# Editing an antibody against translation initiation factor IF-1

The target is IF-1, a small bacterial protein that helps start translation: MAKEDCIEMQGTILETLPNTMFRVELENGHVVTAHISGKMRKNYIRILTGDKVTVEMTPYDLSKGRIIFRSR

The starting binder is an antibody Fv: VH: QVQLVQSGAEVKKPGASVKVSCKGSGYNFKLHLVHWVRQAPGQRLEWIGEILPLFRRTKYNQKFKGRVTLTVDISASTAYMELSSLRSEDTAVYYCARARYLKDVIAIDIWGQGTLVTVSS VL: DVVMTQSPLSLPVTPGEPASISCRSSQSLVFSDGNRALNWYLQKPGQSPQLLIYGASNRFSGVPDRFSGSGSGTDFTLKISRVEAEDVGVYYCMQSLENPNTFGQGTKVEIK

Modelled complex:
């Protein structure tokens, strides 16, 4: 186990949740609850249902993730 | 309650293989790493490898390269470790364990009860 | 591989007295964010290991407050302020900085 280990996967926003959180379906069908990254929040990136995103997850807790990129 | 339950003790001859099972319960098995660690008599604990069930992603200690295979059956919430080409120095108690993020640090927080594998001629 | 070295390897104690176990690593266990990749385990007789301390100094849930961890860099210490009979067993430090994760030799704590 190593702290810098992570998994990045693309997904699609299923729904928006309170507190800038989102339910995301990953390309393997797994659904996570993800929050927007601080960088994206600082740049006022808006995320809507149906948007394609990249989610960063720790292999040590796959129930949640961090949205690090939104594709157009 | 969260627990990991392993298969029973095994006695093997040199050159054989052994497959140890580890059933997880009380948590969402596919979402958490399963680590394998062994303890030979009088020796320190030794990390064998890890598997992430959801992705079936494995990482191995290079010491065991080519002899260890980690697999899972997600529907049975069970992980397996197979060690081949057994030698007498592989005699040990084999543990499965769950690692997770605790605050800002990664730790093994739950261990199986251990499986004694004895390799003797 | 990161080498973990514990001392002492055997620690007979009188009940009610303090105990101290040292763990030294061959390289720094401090992450770039200041967190420390060192965990302590206790293996009681006939049992599997159990987590005591994570991140050098954080007590795991259910661990009595007589256990404390400290240290940074390459030198770490586990202290038991007043040893009880239930504290006997072998204590291991473990680094979680990199693969393969590695353990110290163990320190056997016994009642004398």
């Amino acid at each position: 186990m190593a702290k810098e280990d992570c998994i990045e996967m693309q997904g699609t926003i299923l729904e928006t949740l309170p507190n800038t959180m989102f339910r995301v379906e990953l390309e393997n069908g797994h659904v996570v609850t993800a929050h927007i990254s601080g960088k994206m929040r600082k740049n006022y990136i808006r995320i809507l249902t149906g948007d394609k995103v990249t989610v960063e997850m720790t292999p040590y807790d796959l129930s949640k993730g961090r949205i690090i990129f939104r594709s157009r | 309650q969260v627990q990991l339950v392993q298969s029973g003790a095994e006695v093997k001859k040199p050159g054989a293989s052994v497959k140890v099972s580890c059933k997880g319960s009380g948590y969402n098995f596919k979402l958490h790493l399963v680590h394998w660690v062994r303890q030979a008599p009088g020796q320190r604990l030794e990390w064998i490898g890890e598997i992430l069930p959801l992705f079936r992603r494995t990482k191995y200690n290079q010491k065991f390269k080519g002899r260890v295979t980690l697999t899972v059956d997600i529907s049975a919430s069970t992980a397996y470790m197979e060690l081949s080409s057994l030698r007498s120095e592989d005699t040990a108690v084999y543990y499965c364990a769950r690692a997770r993020y605790l605050k800002d640090v990664i730790a093994i927080d739950i261990w199986g009860q251990g499986t004694l594998v004895t390799v003797s001629s | 591989d990161v080498v973990m070295t514990q001392s002492p390897l055997s620690l007979p104690v009188t009940p009610g007295e303090p105990a101290s176990i040292s763990c030294r690593s061959s390289q720094s266990l401090v992450f770039s964010d200041g967190n420390r990749a060192l965990n302590w385990y206790l293996q009681k007789p006939g049992q599997s290991p159990q987590l005591l301390i994570y991140g050098a100094s954080n007590r795991f849930s259910g661990v009595p407050d007589r256990f404390s961890g400290s240290g940074s860099g390459t030198d770490f210490t586990l202290k038991i302020s007043r040893v009880e009979a239930e504290d006997v067993g072998v204590y291991y430090c473990m680094q979680s900085l990199e693969n393969p994760n590695t353990f110290g030799q163990g320190t056997k704590v016994e009642i004398k």

The site combines IF-1's N-terminal stretch, including M1, A2, K3 and D5, with a largely nonpolar surface formed by strand residues I7, M9 and H30 and loop residues P59, Y60 and L62.

Antibody residues are marked heavy or light, and numbering is sequential along each chain. Each mutant is built on and compared with the reference, the best design so far. All structures and binding effects are computed, not measured, and could be mistaken.

## 1. Light S96T

Should light S96T be a priority to make? No, predicted binding falls. Light S96, in CDR-L3, sits against target M1. Threonine's extra methyl group may crowd that spot, though the mutant has no reliable pose to confirm this.

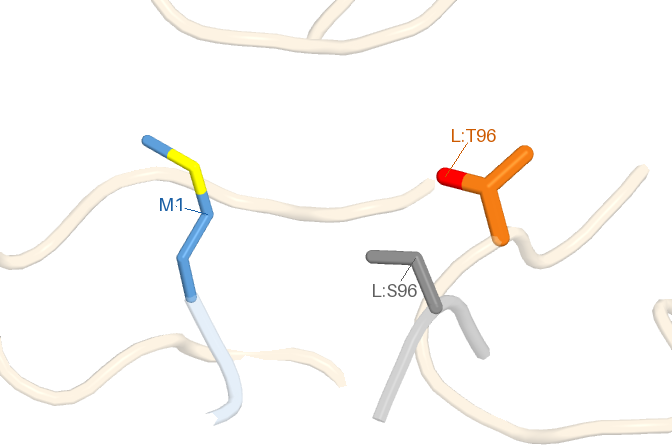
Light S96T beside target M1, with the old side chain gray, the new one orange and the target blue. These views use one predicted model apiece and draw its polar contacts as dashes; the text counts only contacts that most of the models share.

## 2. Heavy I106T

What would you expect from heavy I106T? Weaker binding is predicted. Heavy I106, in CDR-H3, touches target M1, K3 and Y60. The mutant's placement is uncertain, but a smaller, more polar threonine presumably covers their nonpolar parts less well.

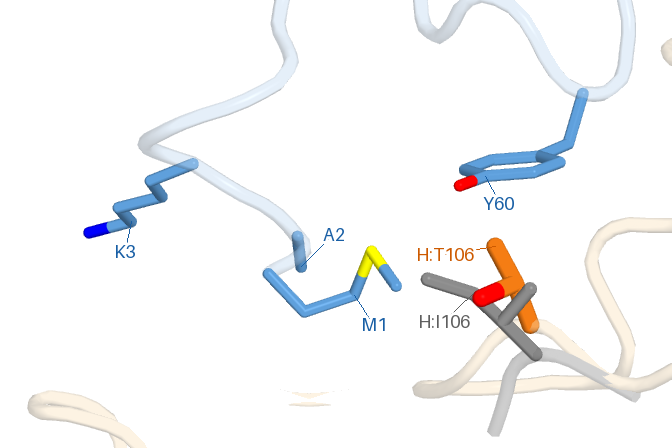
Heavy I106T among target M1, A2, K3 and Y60.

## 3. Heavy L54Q + light F31D

Does heavy L54Q + light F31D impair binding? Yes, according to the prediction. Heavy L54 in CDR-H2 rests on target H30 and L62, while light F31 in CDR-L1 lies against target K3. Both edits replace hydrophobic surface with polar groups. No dependable pose emerges, and either could be responsible.

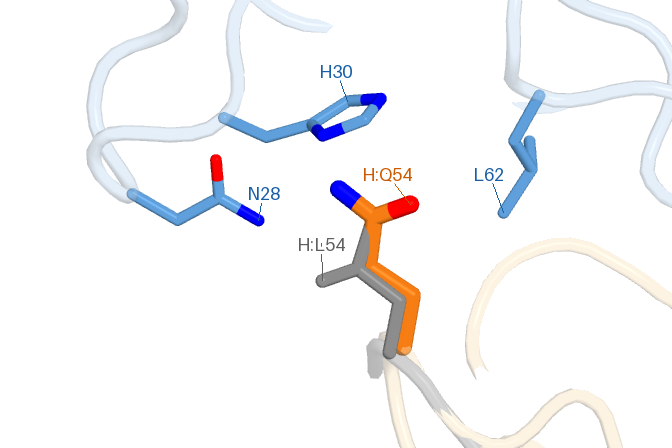
Heavy L54Q laid onto the reference pose, near target N28, H30 and L62.

## 4. Heavy L31A

Relative to the reference, is heavy L31A predicted to raise or lower binding? Lower it, most likely. This CDR-H1 leucine reaches target H30 and L62. Alanine is probably too short to do the same, although its position is unresolved.

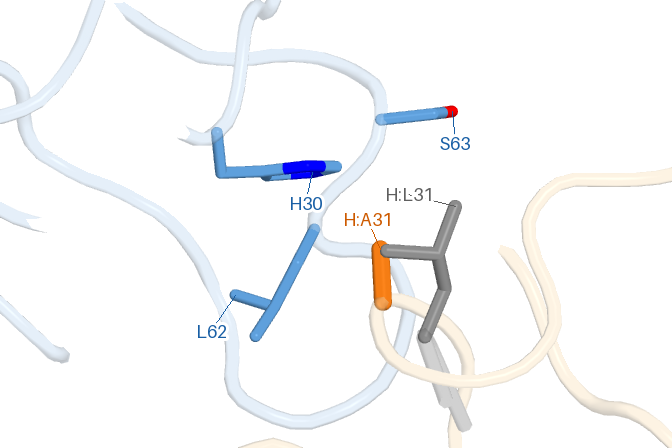
Heavy L31A with target H30, L62 and S63.

## 5. Heavy R57K + light N99T

Is binding increased, decreased or unchanged by heavy R57K + light N99T? Decreased, as modelled. Heavy R57 in CDR-H2 forms a salt bridge with target D5, and light N99 in CDR-L3 hydrogen-bonds to the backbone of target M1. The edits preserve charge and polarity but shorten reach, which might spoil either contact. There is no trustworthy structure to check.

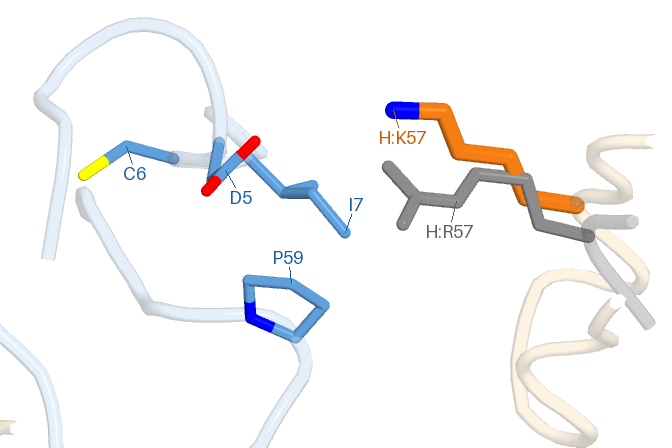
Heavy R57K near target D5, C6, I7 and P59.

## 6. Heavy L31R + light F31N

Does heavy L31R + light F31N deserve priority? No, binding is expected to drop. The pair removes the leucine against target H30 and L62 and the ring against target K3. Lost hydrophobic packing is a plausible cause, but the pose is uncertain and the two effects cannot be separated.

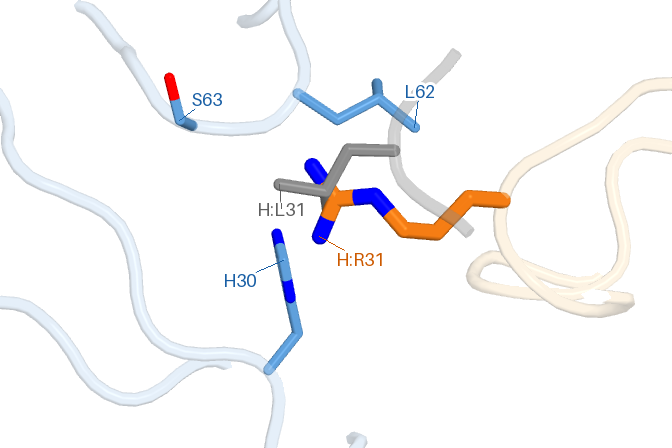
Heavy L31R beside target H30, L62 and S63.

## 7. Heavy D104L

What would happen if heavy D104L were tested? The predicted result is weaker binding. Heavy D104, in CDR-H3, hydrogen-bonds to target K3 through its own backbone, which leucine could also do, so that contact does not explain the loss. The mutant cannot be placed reliably; perhaps aspartate supports the loop's shape or attracts the lysine.

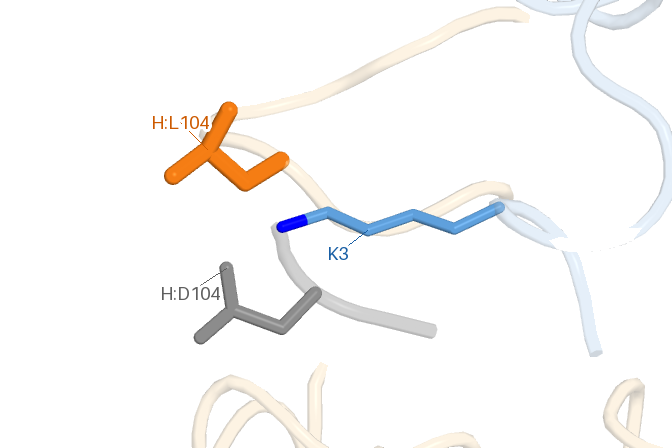
Heavy D104L next to target K3.

## 8. Heavy L33F

Does heavy L33F hurt binding? Yes, computed binding suffers. Heavy L33, in CDR-H1, fits against target P59 and Y60. Phenylalanine is also hydrophobic, which points to size or shape as the problem, though no firm pose shows a clash.

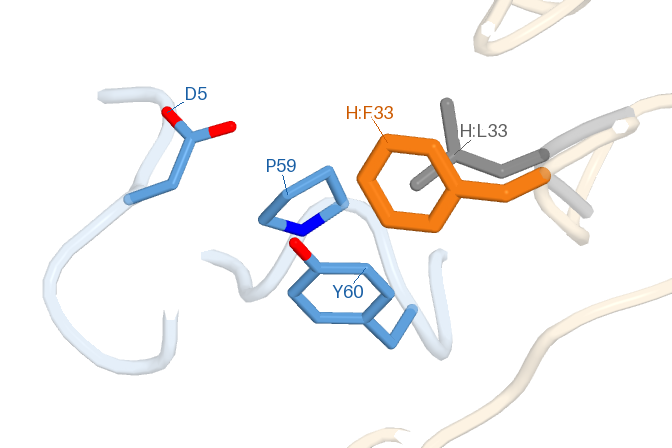
Heavy L33F laid onto the reference pose, with target D5, P59 and Y60.

## 9. Heavy I106N

Would heavy I106N be expected to raise or lower binding? It is predicted to lower it, and by a lot. Asparagine puts an amide where isoleucine meets target M1, K3 and Y60, and no convincing pose results. Together with the threonine mutant, this suggests that the position needs a hydrophobic side chain.

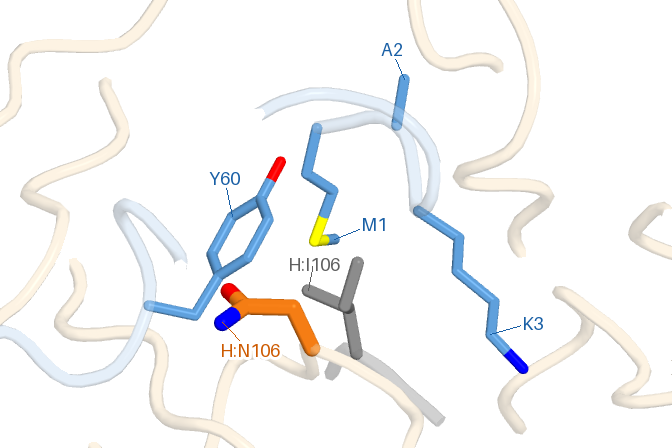
Heavy I106N laid onto the reference pose, among target M1, A2, K3 and Y60.

## 10. Light N35S

How would you classify binding after light N35S: increased, decreased or unchanged? Increased, in the prediction. Light N35, in CDR-L1, only grazes target K3, whereas serine hydrogen-bonds to it. The compact hydroxyl seems better placed to meet the lysine than the longer amide. This mutant becomes the reference.

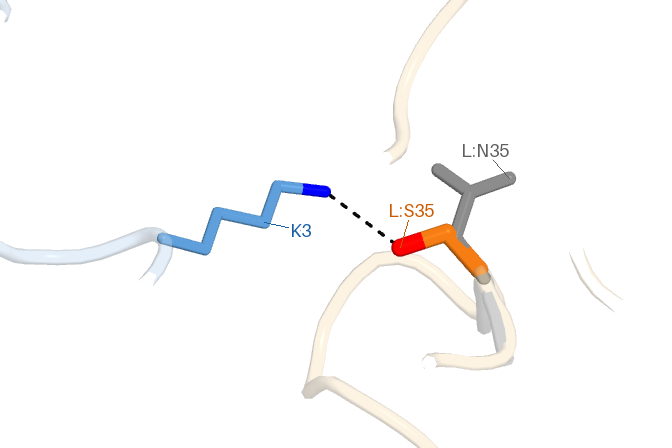
Light N35S beside target K3, with the old binder laid onto the new pose.

## 11. Light N101F

Is light N101F worth prioritizing? Yes, predicted binding rises. Light N101, in CDR-L3, touches target M1 and hydrogen-bonds to its backbone. Phenylalanine gives that up to rest on target A2.

Target M1 also leaves heavy H35, E50 and A99 for light F31 and L97, while heavy Y101 gains contact with target K3. This new packing around the N-terminus may outweigh the lost hydrogen bonds. The edit joins light N35S in the reference.

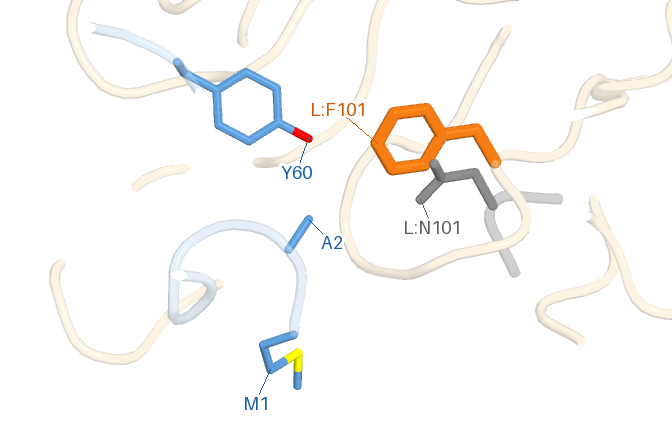
Light N101F with target M1, A2 and Y60.

## 12. Heavy A99F

What should we expect from heavy A99F? Predicted binding stays roughly unchanged. Heavy A99, in CDR-H3, scarcely reaches target Y60, and phenylalanine closes the gap. The added contact brings no clear benefit, possibly because fitting the ring has a cost. The reference keeps alanine.

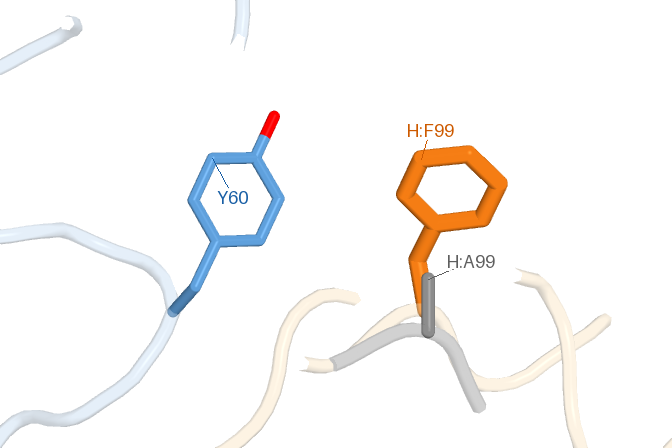
Heavy A99F next to target Y60.

## 13. Heavy R57Y

Does heavy R57Y impair binding? Yes, the predicted loss is large. In the reference, heavy R57 pairs with target D5 and touches target P59. Tyrosine instead contacts target M1, which shifts from light F31 and L97 to heavy E50.

Losing the salt bridge is the likeliest cause. Heavy E50 no longer sits near the like-charged target D5, and heavy F55 gains target M57, but these changes evidently do not compensate.

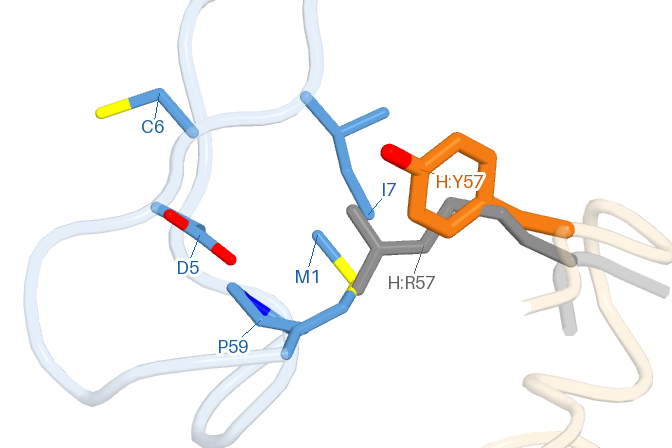
Heavy R57Y among target M1, D5, C6, I7 and P59.

## 14. Heavy L52F

Would heavy L52F be expected to move binding up or down? Sharply down, most likely. Heavy L52, in CDR-H2, nestles against target P59 and L62. The mutant has no credible pose, but as at heavy 33, a rigid ring may not fit where leucine meets this target loop.

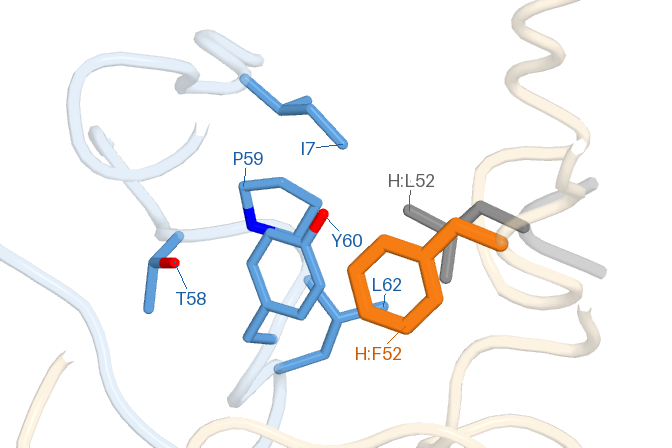
Heavy L52F laid onto the reference pose, near target I7, P59, Y60 and L62.

## 15. Heavy A99F + heavy K103G

Does heavy A99F + heavy K103G leave binding increased, decreased or unchanged? Increased, as computed. The phenylalanine again reaches target Y60, while heavy 103 makes no lasting target contact as lysine or glycine.

Since heavy A99F alone changes little, the glycine appears to matter, by itself or together with the ring. Contacts do not reveal why. It might let CDR-H3 bend more easily, or help by removing a positive charge. Both edits enter the reference.

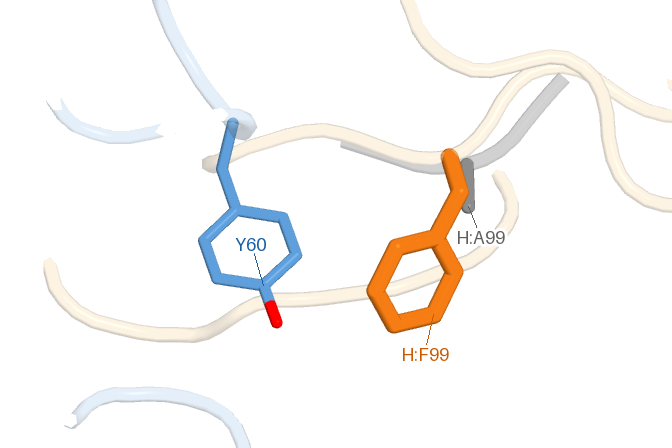
Heavy A99F in the paired mutant, beside target Y60.

## 16. Heavy L54E

Should heavy L54E be high on the list to make? No, modelled binding falls. Glutamate keeps leucine's contact with target H30 but loses target L62, a nonpolar neighbour that probably suits a charge poorly. Contacts gained elsewhere, heavy R57 with target P59 and heavy I106 with target K3, do not rescue it.

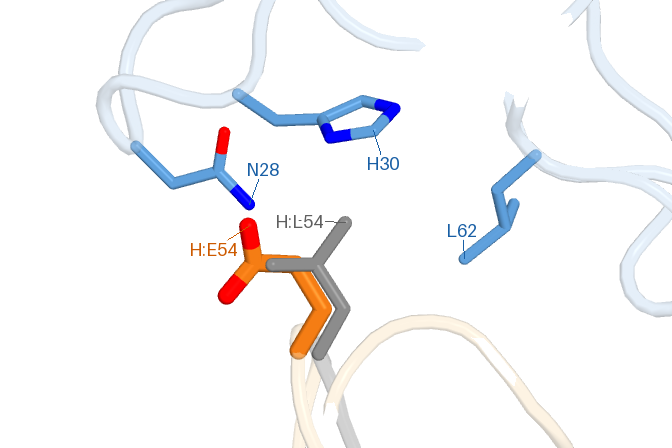
Heavy L54E with target N28, H30 and L62.

## 17. Heavy L54G

What would a test of heavy L54G show? Weaker binding is expected. Glycine's backbone hydrogen-bonds to target N28, but the packing against target H30 and L62 disappears. Like the glutamate mutant, this suggests that leucine's hydrophobic bulk is what counts here.

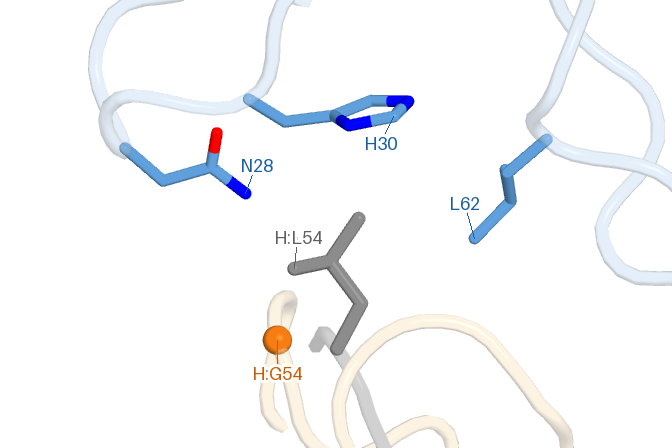
Heavy L54G near target N28, H30 and L62.

## 18. Heavy F99L + light F31K

Does heavy F99L + light F31K weaken binding? Yes, it is predicted to. Leucine at heavy 99 still meets target Y60. Lysine at light 31 loses the ring's contacts with target M1 and K3 and merely brushes target E4. Heavy Y101 and D104 also let go of target K3, and heavy I106 of target A2. That pattern casts suspicion on the lysine, but neither edit is tested alone.

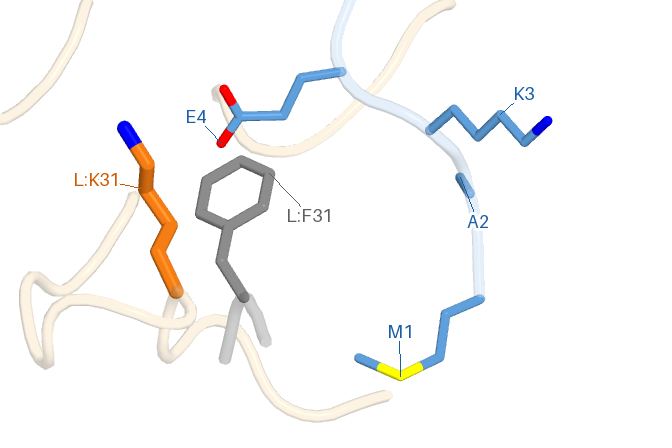
Light F31K among target M1, A2, K3 and E4.

## What IF-1 wants from a binder

The best design is mutant 15, carrying heavy A99F + heavy K103G + light N35S + light N101F: VH: QVQLVQSGAEVKKPGASVKVSCKGSGYNFKLHLVHWVRQAPGQRLEWIGEILPLFRRTKYNQKFKGRVTLTVDISASTAYMELSSLRSEDTAVYYCARFRYLGDVIAIDIWGQGTLVTVSS VL: DVVMTQSPLSLPVTPGEPASISCRSSQSLVFSDGSRALNWYLQKPGQSPQLLIYGASNRFSGVPDRFSGSGSGTDFTLKISRVEAEDVGVYYCMQSLENPFTFGQGTKVEIK

Its predicted binding is far better than that of the start, with moderate confidence in the modelled interface.

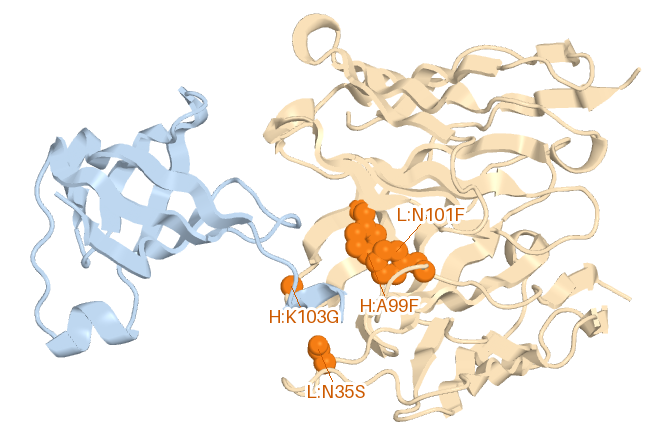
The final complex, with IF-1 pale blue, the antibody pale orange and side chains that differ from the start as orange spheres.

Over target H30, P59, Y60 and L62, the predictions favor hydrophobic side chains of moderate size: leucines at heavy 31, 33, 52 and 54, and isoleucine at heavy 106. Heavy F99 and Y101 add rings against target Y60, and heavy F55, never varied, covers target I7, M9 and L62.

At the target's N-terminus, they favor nonpolar packing alongside well-placed polar partners. Light F31 and L97 meet target M1, and light F101 meets target A2. Target K3 takes a hydrogen bond with light S35, another with the backbone of heavy D104, and a salt bridge with light D33. Target D5 pairs with positive charges at heavy R57 and K59. Within CDR-H3, glycine at heavy 103 is favored in combination with heavy F99.

The predictions argue most strongly against asparagine at heavy 106, phenylalanine at heavy 52 and tyrosine in place of heavy R57. They also discourage extra bulk at heavy 33 or light 96, leucine at heavy 104, and small or charged replacements for the leucines facing target H30 and L62.